The target is an SRPBCC family protein from a Candidatus Aenigmatarchaeota archaeon. Its site is mostly helical and rich in aromatic and aliphatic side chains, with a few charged residues alongside.

Target sequence: MPSWVLEDDCLAPERYVRIVYSGPNPFSVYQSTFGILRRVLEIDPADYQERDFRWDISGDPRGFYVRALVEKKMDSRSVIHFEIIMQGNQPSDPSKNGNLTILIGAKLKTEYKLETPFQQSSLYRALLWIYNFFFYFRIRRGYIKICNDWISRLFAAYKAFLKLE

The starting design is an 86-residue minibinder with three helices: SQALMNRRLGLAKMAKKLLDKLARELEARGGDGEPDPRKAQRLFDASKAHYDDFERRDAAAKTLEEKIALIDDYYRKMKAEFEAFL

Predicted structure:
């Protein structure tokens, strides 16, 4: 089905904010991530998904990589897609320090479905562009501000969990 | 503010319904060619003028009540432009 899709990084021009940690039990961040996301983003389990999960036990420290995704619907045509990437090394001895990098980012996606042949016409697209730029643009900017606030609160929550300043 | 965002979203929903009504009426008229490009250009120019005026007045407004009134006035003007395009 044809559609007009607009995507913007909430942190544009940057894609992520970064937290770097060296200390005990970095894997505990992954174990706590759904709780953090649920508290800050107020989502249900159905909105949360782990796309990639790798755990390398071939050596010590054990390497891990996790890519967590959250979908947060804003209205009938806009959704924010959060992405949390956690990569680090977890020693088998929990008393030893590991390391972790957390990347937090999000994109605002707006979609206009073009379902009929008329809706795919040059006339309809022109009207839709006028609607988007003269009515919906301020709404999209508002969603970006909300998204930035959510990312800032996630950043603070992860830092608090890790006892960082 | 949340109140301003809620008002903008409500009016954007109404504007989209107006757009869809306009699109159905234009489709029903059965035109085979492109619309007159000068008519489309005039709609864009009028829309931009209303938008620029709204932005200037919104920047000068000091109260929530003033800002809501400006959003409503802007919708009224844009609605008239879309209806005149038909």
């Amino acid at each position: 089905m044809p559609s007009w899709v607009l995507e913007d990084d909430c942190l544009a021009p940057e894609r992520y904010v970064r937290i770097v940690y060296s200390g005990p039990n970095p894997f505990s961040v992954y174990q706590s991530t759904f709780g953090i996301l649920r508290r800050v983003l107020e989502i249900d389990p159905a909105d949360y998904q782990e796309r990639d999960f790798r755990w390398d036990i071939s050596g010590d420290p054990r390497g891990f990589y996790v890519r967590a995704l959250v979908e947060k619907k804003m209205d009938s045509r806009s959704v924010i897609h959060f992405e949390i990437i956690m990569q680090g090394n977890q020693p088998s001895d929990p008393s030893k320090n590991g390391n972790l990098t957390i990347l937090i980012g999000a994109k605002l996606k707006t979609e206009y479905k073009l379902e009929t042949p008329f809706q795919q016409s040059s006339l309809y697209r022109a009207l839709l562009w006028i609607y988007n730029f003269f009515f919906y643009f301020r709404i999209r900017r508002g969603y970006i501000k909300i998204c930035n606030d959510w990312i800032s609160r996630l950043f603070a929550a992860y830092k608090a969990f890790l006892k960082l300043e | 503010s949340q109140a301003l965002m809620n008002r903008r979203l409500g009016l954007a929903k109404m504007a989209k319904k107006l757009l869809d009504k306009l699109a159905r009426e234009l489709e029903a008229r059965g035109g085979d060619g492109e619309p007159d490009p000068r008519k489309a250009q005039r709609l864009f120019d009028a829309s931009k003028a209303h938008y620029d005026d709204f932005e200037r007045r919104d920047a000068a407004a000091k109260t929530l009540e003033e800002k809501i009134a400006l959003i409503d006035d802007y919708y009224r003007k844009m609605k008239a432009e879309f209806e005149a395009f038909l």

All structures and binding outcomes here come from computational prediction, and none is measured. At the start, the binder's first helix runs along the target from Gly142 and Ile139 past Tyr131 to Phe118. Its second helix covers target Ile130, Phe134 and Arg138, and its third gathers around target Phe135. Each variant is built on and compared with the current lead, the best design so far.

What does E27D/K48R do to the starting design?

Predicted affinity is lower, and both swaps are dropped. The shorter Asp27 still meets target Phe118, and Arg48 lies against target Phe134 as the lysine does. Elsewhere, binder Glu55 loses its packing against target Arg138, and binder Phe85 leaves target Leu123. Both swaps preserve charge, and this pair alone cannot show which matters.

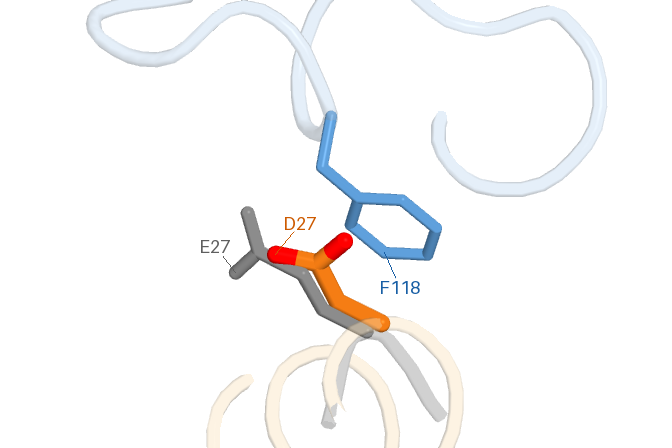
E27D is shown beside target Phe118, with the old side chain gray, the new one orange and the target residue blue. Throughout, dashed lines are the polar contacts of just the one model drawn; some don't hold up in repeat predictions, and the text doesn't count them.

How does L11V/G33E fare?

It brings a predicted gain and becomes the current lead. In the first helix, Leu11 has no lasting target contact, whereas Val11 rests against target Phe135. Loop position 33 stays off the target, and binder Tyr74 stops packing against target Phe134. The new hydrophobic contact may help, though the swaps are not tested separately.

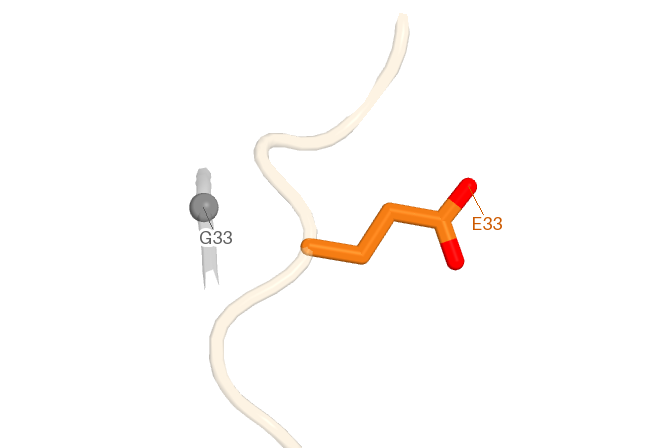
G33E is shown, with no target residue near enough to draw.

What follows from A12G, in the first helix?

The predicted loss is large, so Ala12 stays. Both residues make a backbone hydrogen bond to target Tyr131, so the contacts do not explain the drop. Glycine may destabilize the helix, since it is more flexible and lacks alanine's methyl group.

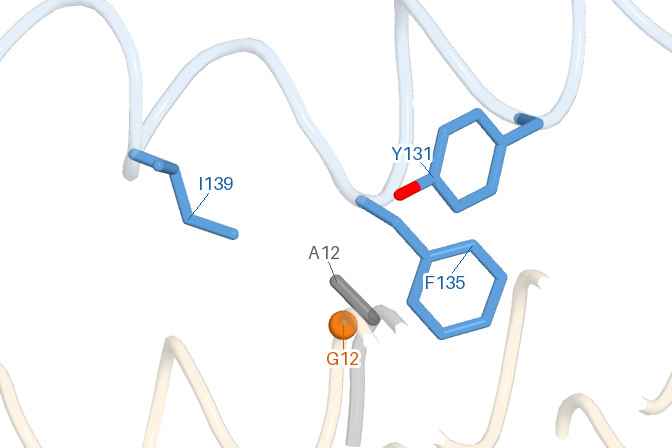
A12G appears with target Tyr131, Phe135 and Ile139.

What is the effect of D32G/A40V?

The predicted effect is positive, and both swaps join the current lead. Neither original residue has a steady contact. Now Gly32 in the loop grazes target Phe118, while Val40 in the second helix brushes target Leu123, Ala126 and Ile130. Binder Lys16 also gains contact with target Tyr112. Valine plausibly suits that nonpolar patch, but either swap could contribute.

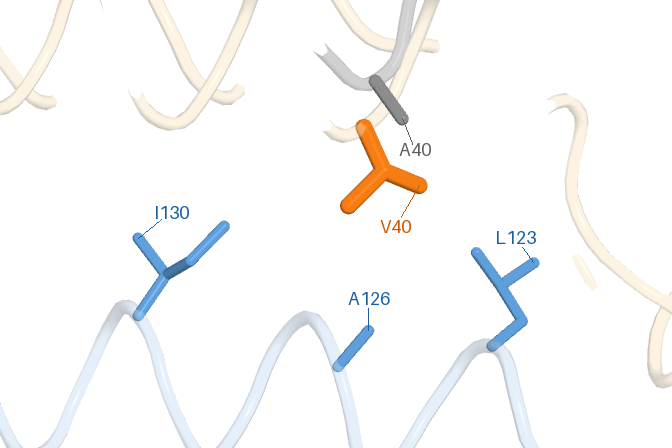
A40V is shown with target Leu123, Ala126 and Ile130.

Does L22M change anything?

Predicted affinity is about the same, and the lead keeps Leu22. This first-helix leucine only skims target Leu127, and methionine makes no persistent contact. Such a light touch seems to contribute little.

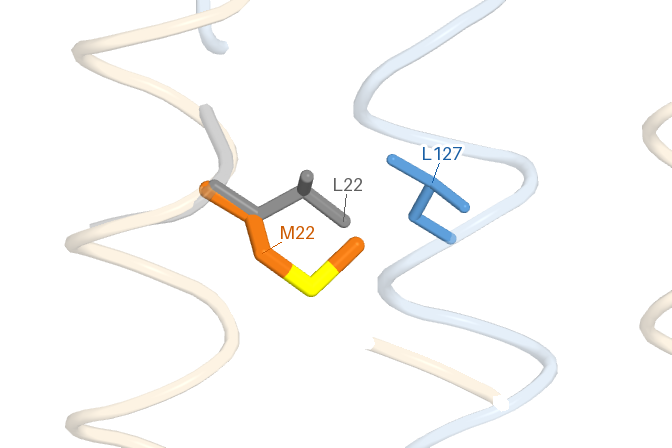
L22M is drawn with target Leu127.

What happens with M5F?

Predicted affinity is higher, making this the current lead. Near the start of the first helix, Met5 lies against target Ile139 and Gly142. Phe5 keeps both and adds target Tyr143, although binder Arg8 loses contact with target Ile139. The aromatic ring probably covers this end of the site more fully than methionine can.

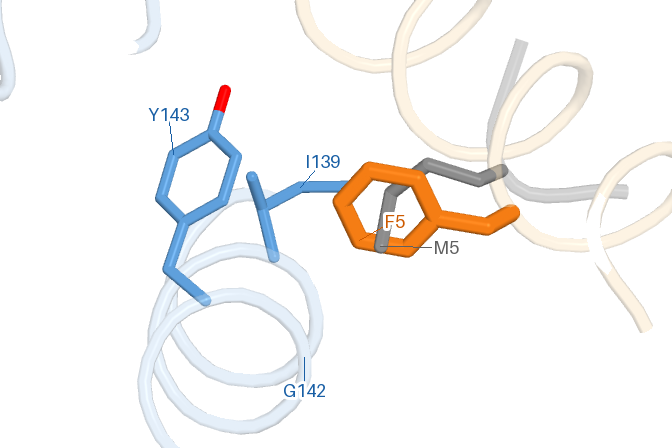
M5F appears with target Ile139, Gly142 and Tyr143.

How does A23I/F44Y compare with the current lead?

The pair gives a predicted loss and is set aside. In the first helix, Ile23 meets target Phe118 and Tyr124 just as alanine does, so its bulk finds no new partner. In the second, Tyr44 keeps target Ile130 and Phe134 but loses the contact Phe44 has with target Trp129. Crowding at 23 or the added hydroxyl at 44 could be responsible.

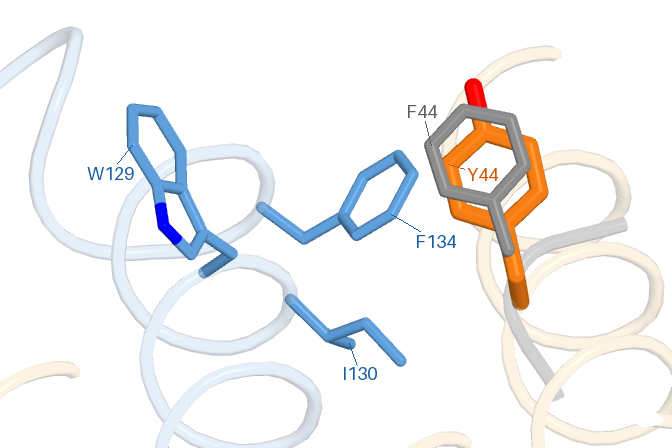
F44Y is shown with target Trp129, Ile130 and Phe134.

What comes of D52R/R57A?

The predicted effect is neutral, and neither swap is kept. These second-helix positions have no stable target contact before or after, which may be why their charges matter little.

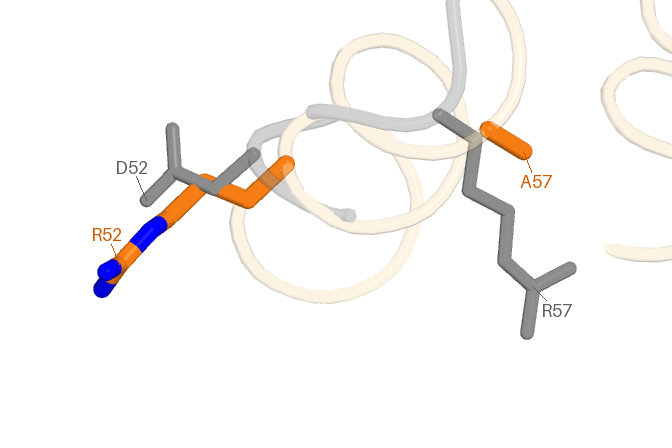
D52R/R57A is shown, with no target residue close enough to include.

How does the design respond to L9F?

Predicted affinity is lower, so Leu9 remains in the first helix. Phenylalanine retains leucine's contact with target Ile139 and adds target Asp75. However, binder Lys16 loses target Tyr112, and binder Met78 loses target Phe134. A carboxylate is a poor partner for a nonpolar ring, and the extra bulk may shift the packing elsewhere.

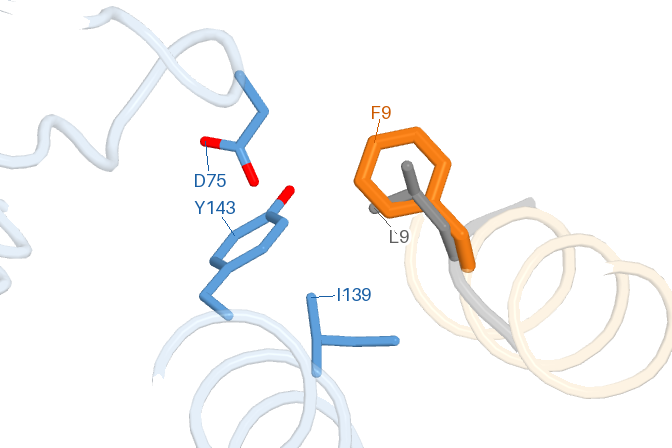
L9F is drawn with target Asp75, Ile139 and Tyr143.

What does V40G do?

Its predicted effect is negative, and Val40 stays. Glycine gives up valine's light contacts with target Leu123, Ala126 and Ile130. Binder Lys16, Pro35 and Tyr75 also lose target Tyr112, Leu123 and Phe135, respectively. A side chain here appears useful, whether by filling space or by keeping the second helix firmer than glycine does.

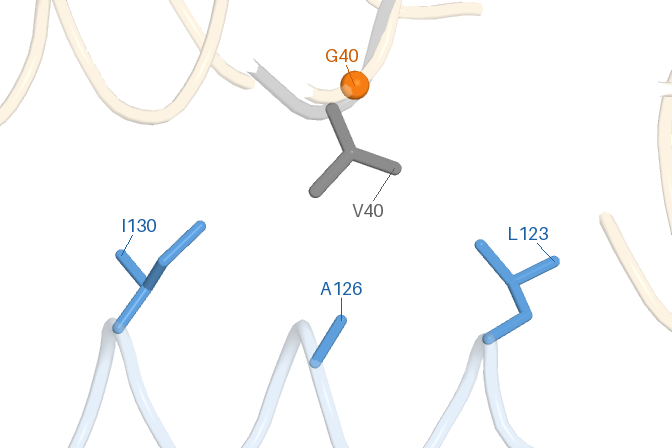
V40G appears with target Leu123, Ala126 and Ile130.

Where does G32L/S47Q leave the design?

It produces a predicted loss, and the lead stands. Leu32 sits more fully against target Phe118 than glycine, and Gln47 in the second helix adds target Ile130 to serine's contact with target Phe134. Binder Asp20 gains a hydrogen bond to target Tyr124, while binder Phe82 loses target Ile130. Glutamine may displace that ring, or the loop may need glycine's flexibility. Added contacts do not guarantee a predicted gain.

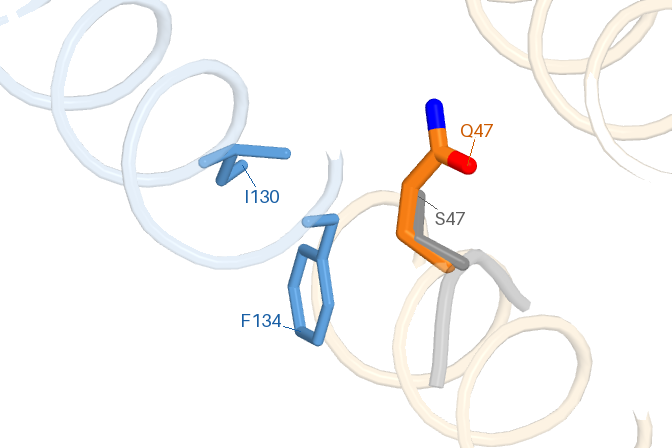
S47Q is shown with target Ile130 and Phe134.

What is the result of A15L/K48F?

Predicted affinity is much lower, and both swaps are discarded. Leu15 keeps alanine's partners, target Tyr131 and Phe135, and Phe48 keeps lysine's, target Phe134. Around them, binder Leu19, Tyr75 and Met78 lose target Tyr131, Phe135 and Phe134, respectively, though binder Asp20 gains a hydrogen bond to target Tyr124. The larger side chains may wedge the aromatic center of the interface apart, but neither swap is isolated.

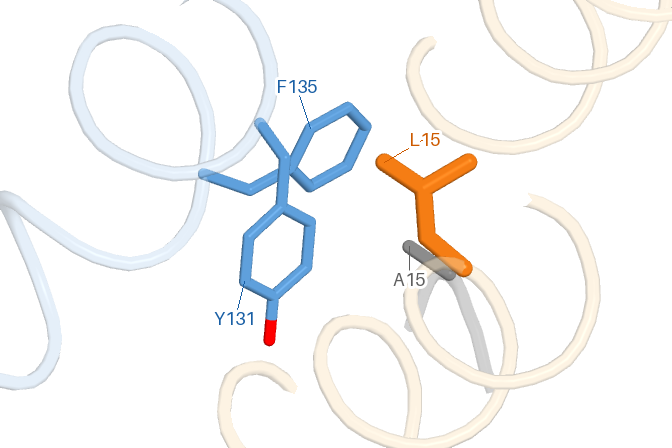
A15L is drawn with target Tyr131 and Phe135.

What about K48R alone?

Predicted affinity is essentially unchanged, and Lys48 is retained. Either long, positive side chain lies against target Phe134. This points to E27D as the likelier cause of the predicted loss with E27D/K48R, although that pair is built on an earlier lead.

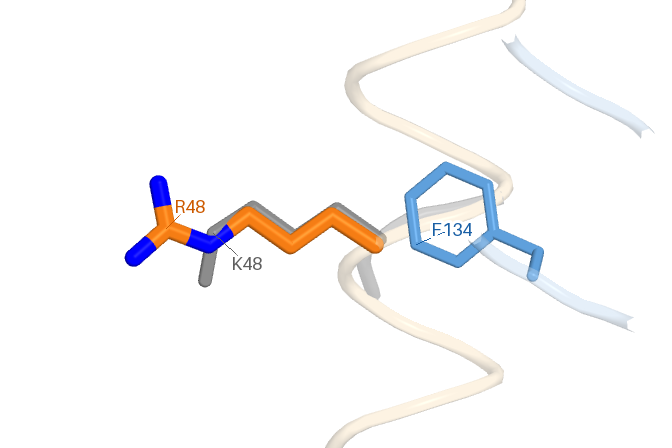
K48R appears beside target Phe134.

How does F44Y/R57A turn out?

There is no clear predicted gain or loss, so the lead is unchanged. Tyr44 again keeps target Ile130 and Phe134 and drops target Trp129, while position 57 remains off the target. R57A now appears in two neutral variants, so tyrosine seems tolerated at 44. By inference, A23I is the more probable source of the predicted loss with A23I/F44Y.

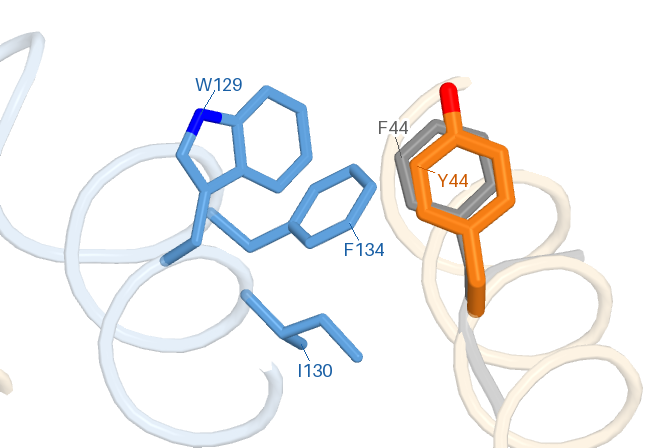
F44Y is drawn with target Trp129, Ile130 and Phe134.

What does D20F/G32M bring?

The predicted effect is strongly negative, and neither swap is carried forward. In the first helix, Asp20 grazes target Tyr124, and the larger Phe20 makes only glancing contacts with target Arg77, Gln119 and Tyr124. Met32 loses glycine's light touch on target Phe118. Binder Leu22 gains packing against target Leu127 as binder Phe85 loses it, and binder Lys16 leaves target Tyr112. Two hydrophobic side chains without snug partners may disturb the fit, though their shares are unknown.

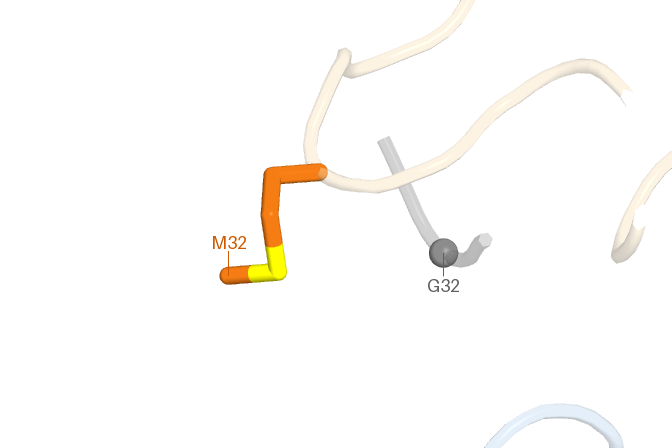
G32M is shown with the old binder overlaid on the new pose and no target residue near enough to draw.

What happens with L22F?

This swap gives a predicted loss and is not kept. Like leucine, Phe22 only brushes target Leu127. Binder Asp20 gains a hydrogen bond to target Tyr124, but binder Phe85 and Arg8 lose their packing against target Leu127 and Arg138, respectively. Since flexible methionine is tolerated here, the rigid ring may be crowding its neighbors.

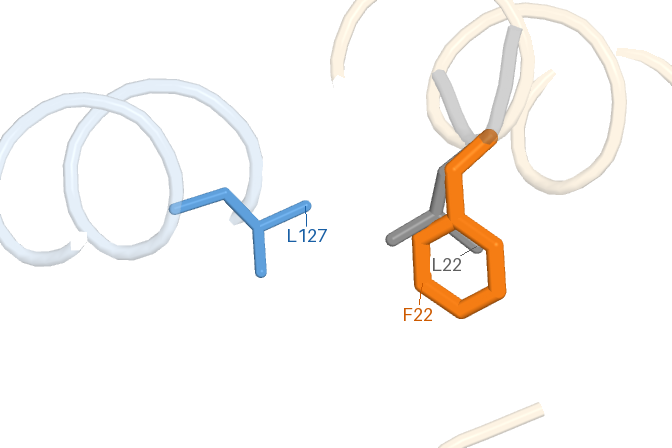
L22F appears with target Leu127.

The best design overall carries M5F/L11V/D32G/G33E/A40V. Its predicted affinity is far higher than the starting design's, and its interface is modelled with confidence.

Final sequence: SQALFNRRLGVAKMAKKLLDKLARELEARGGGEEPDPRKVQRLFDASKAHYDDFERRDAAAKTLEEKIALIDDYYRKMKAEFEAFL

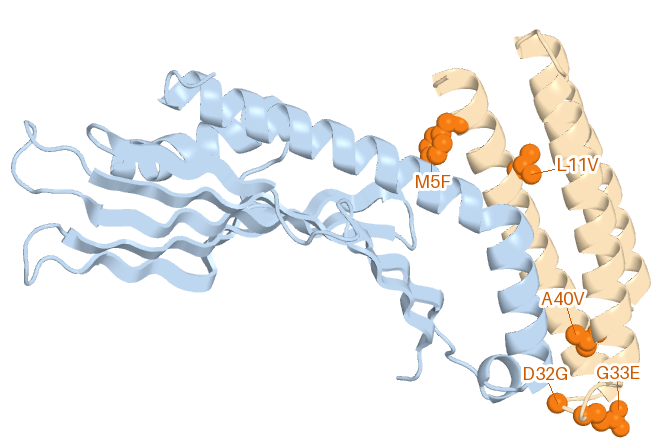
The whole final complex shows the target in pale blue and the binder in pale orange, with side chains that differ from the start as orange spheres.

The predictions favor a broad, closely fitted hydrophobic face. At its center, binder Val11, Ala15, Phe44, Tyr51, Tyr74, Tyr75 and Met78 surround target Tyr131, Phe134 and Phe135. Binder Leu19, Leu43, Phe82 and Phe85 extend the cover over target Leu123, Leu127, Leu128 and Ile130. Polar support comes from hydrogen bonds made by binder Ala12 and Tyr74, and from a salt bridge between binder Glu55 and target Arg138.

Among the binder positions varied, the predictions favor an aromatic ring at 5 to reach target Tyr143, leucine over phenylalanine at 9 and 22, and alanine at 12 and valine at 40 over glycine. Less certainly, because the evidence comes from paired swaps, they favor valine at 11, small side chains at 15 and 23, glutamate at 27 and glycine at 32. Positions 52 and 57 appear permissive, as do conservative swaps at 44 and 48. The predictions argue against glycine at the helical contact positions tested, against added bulk where the fit is already close, and against large hydrophobic groups that find no firm partner on the target.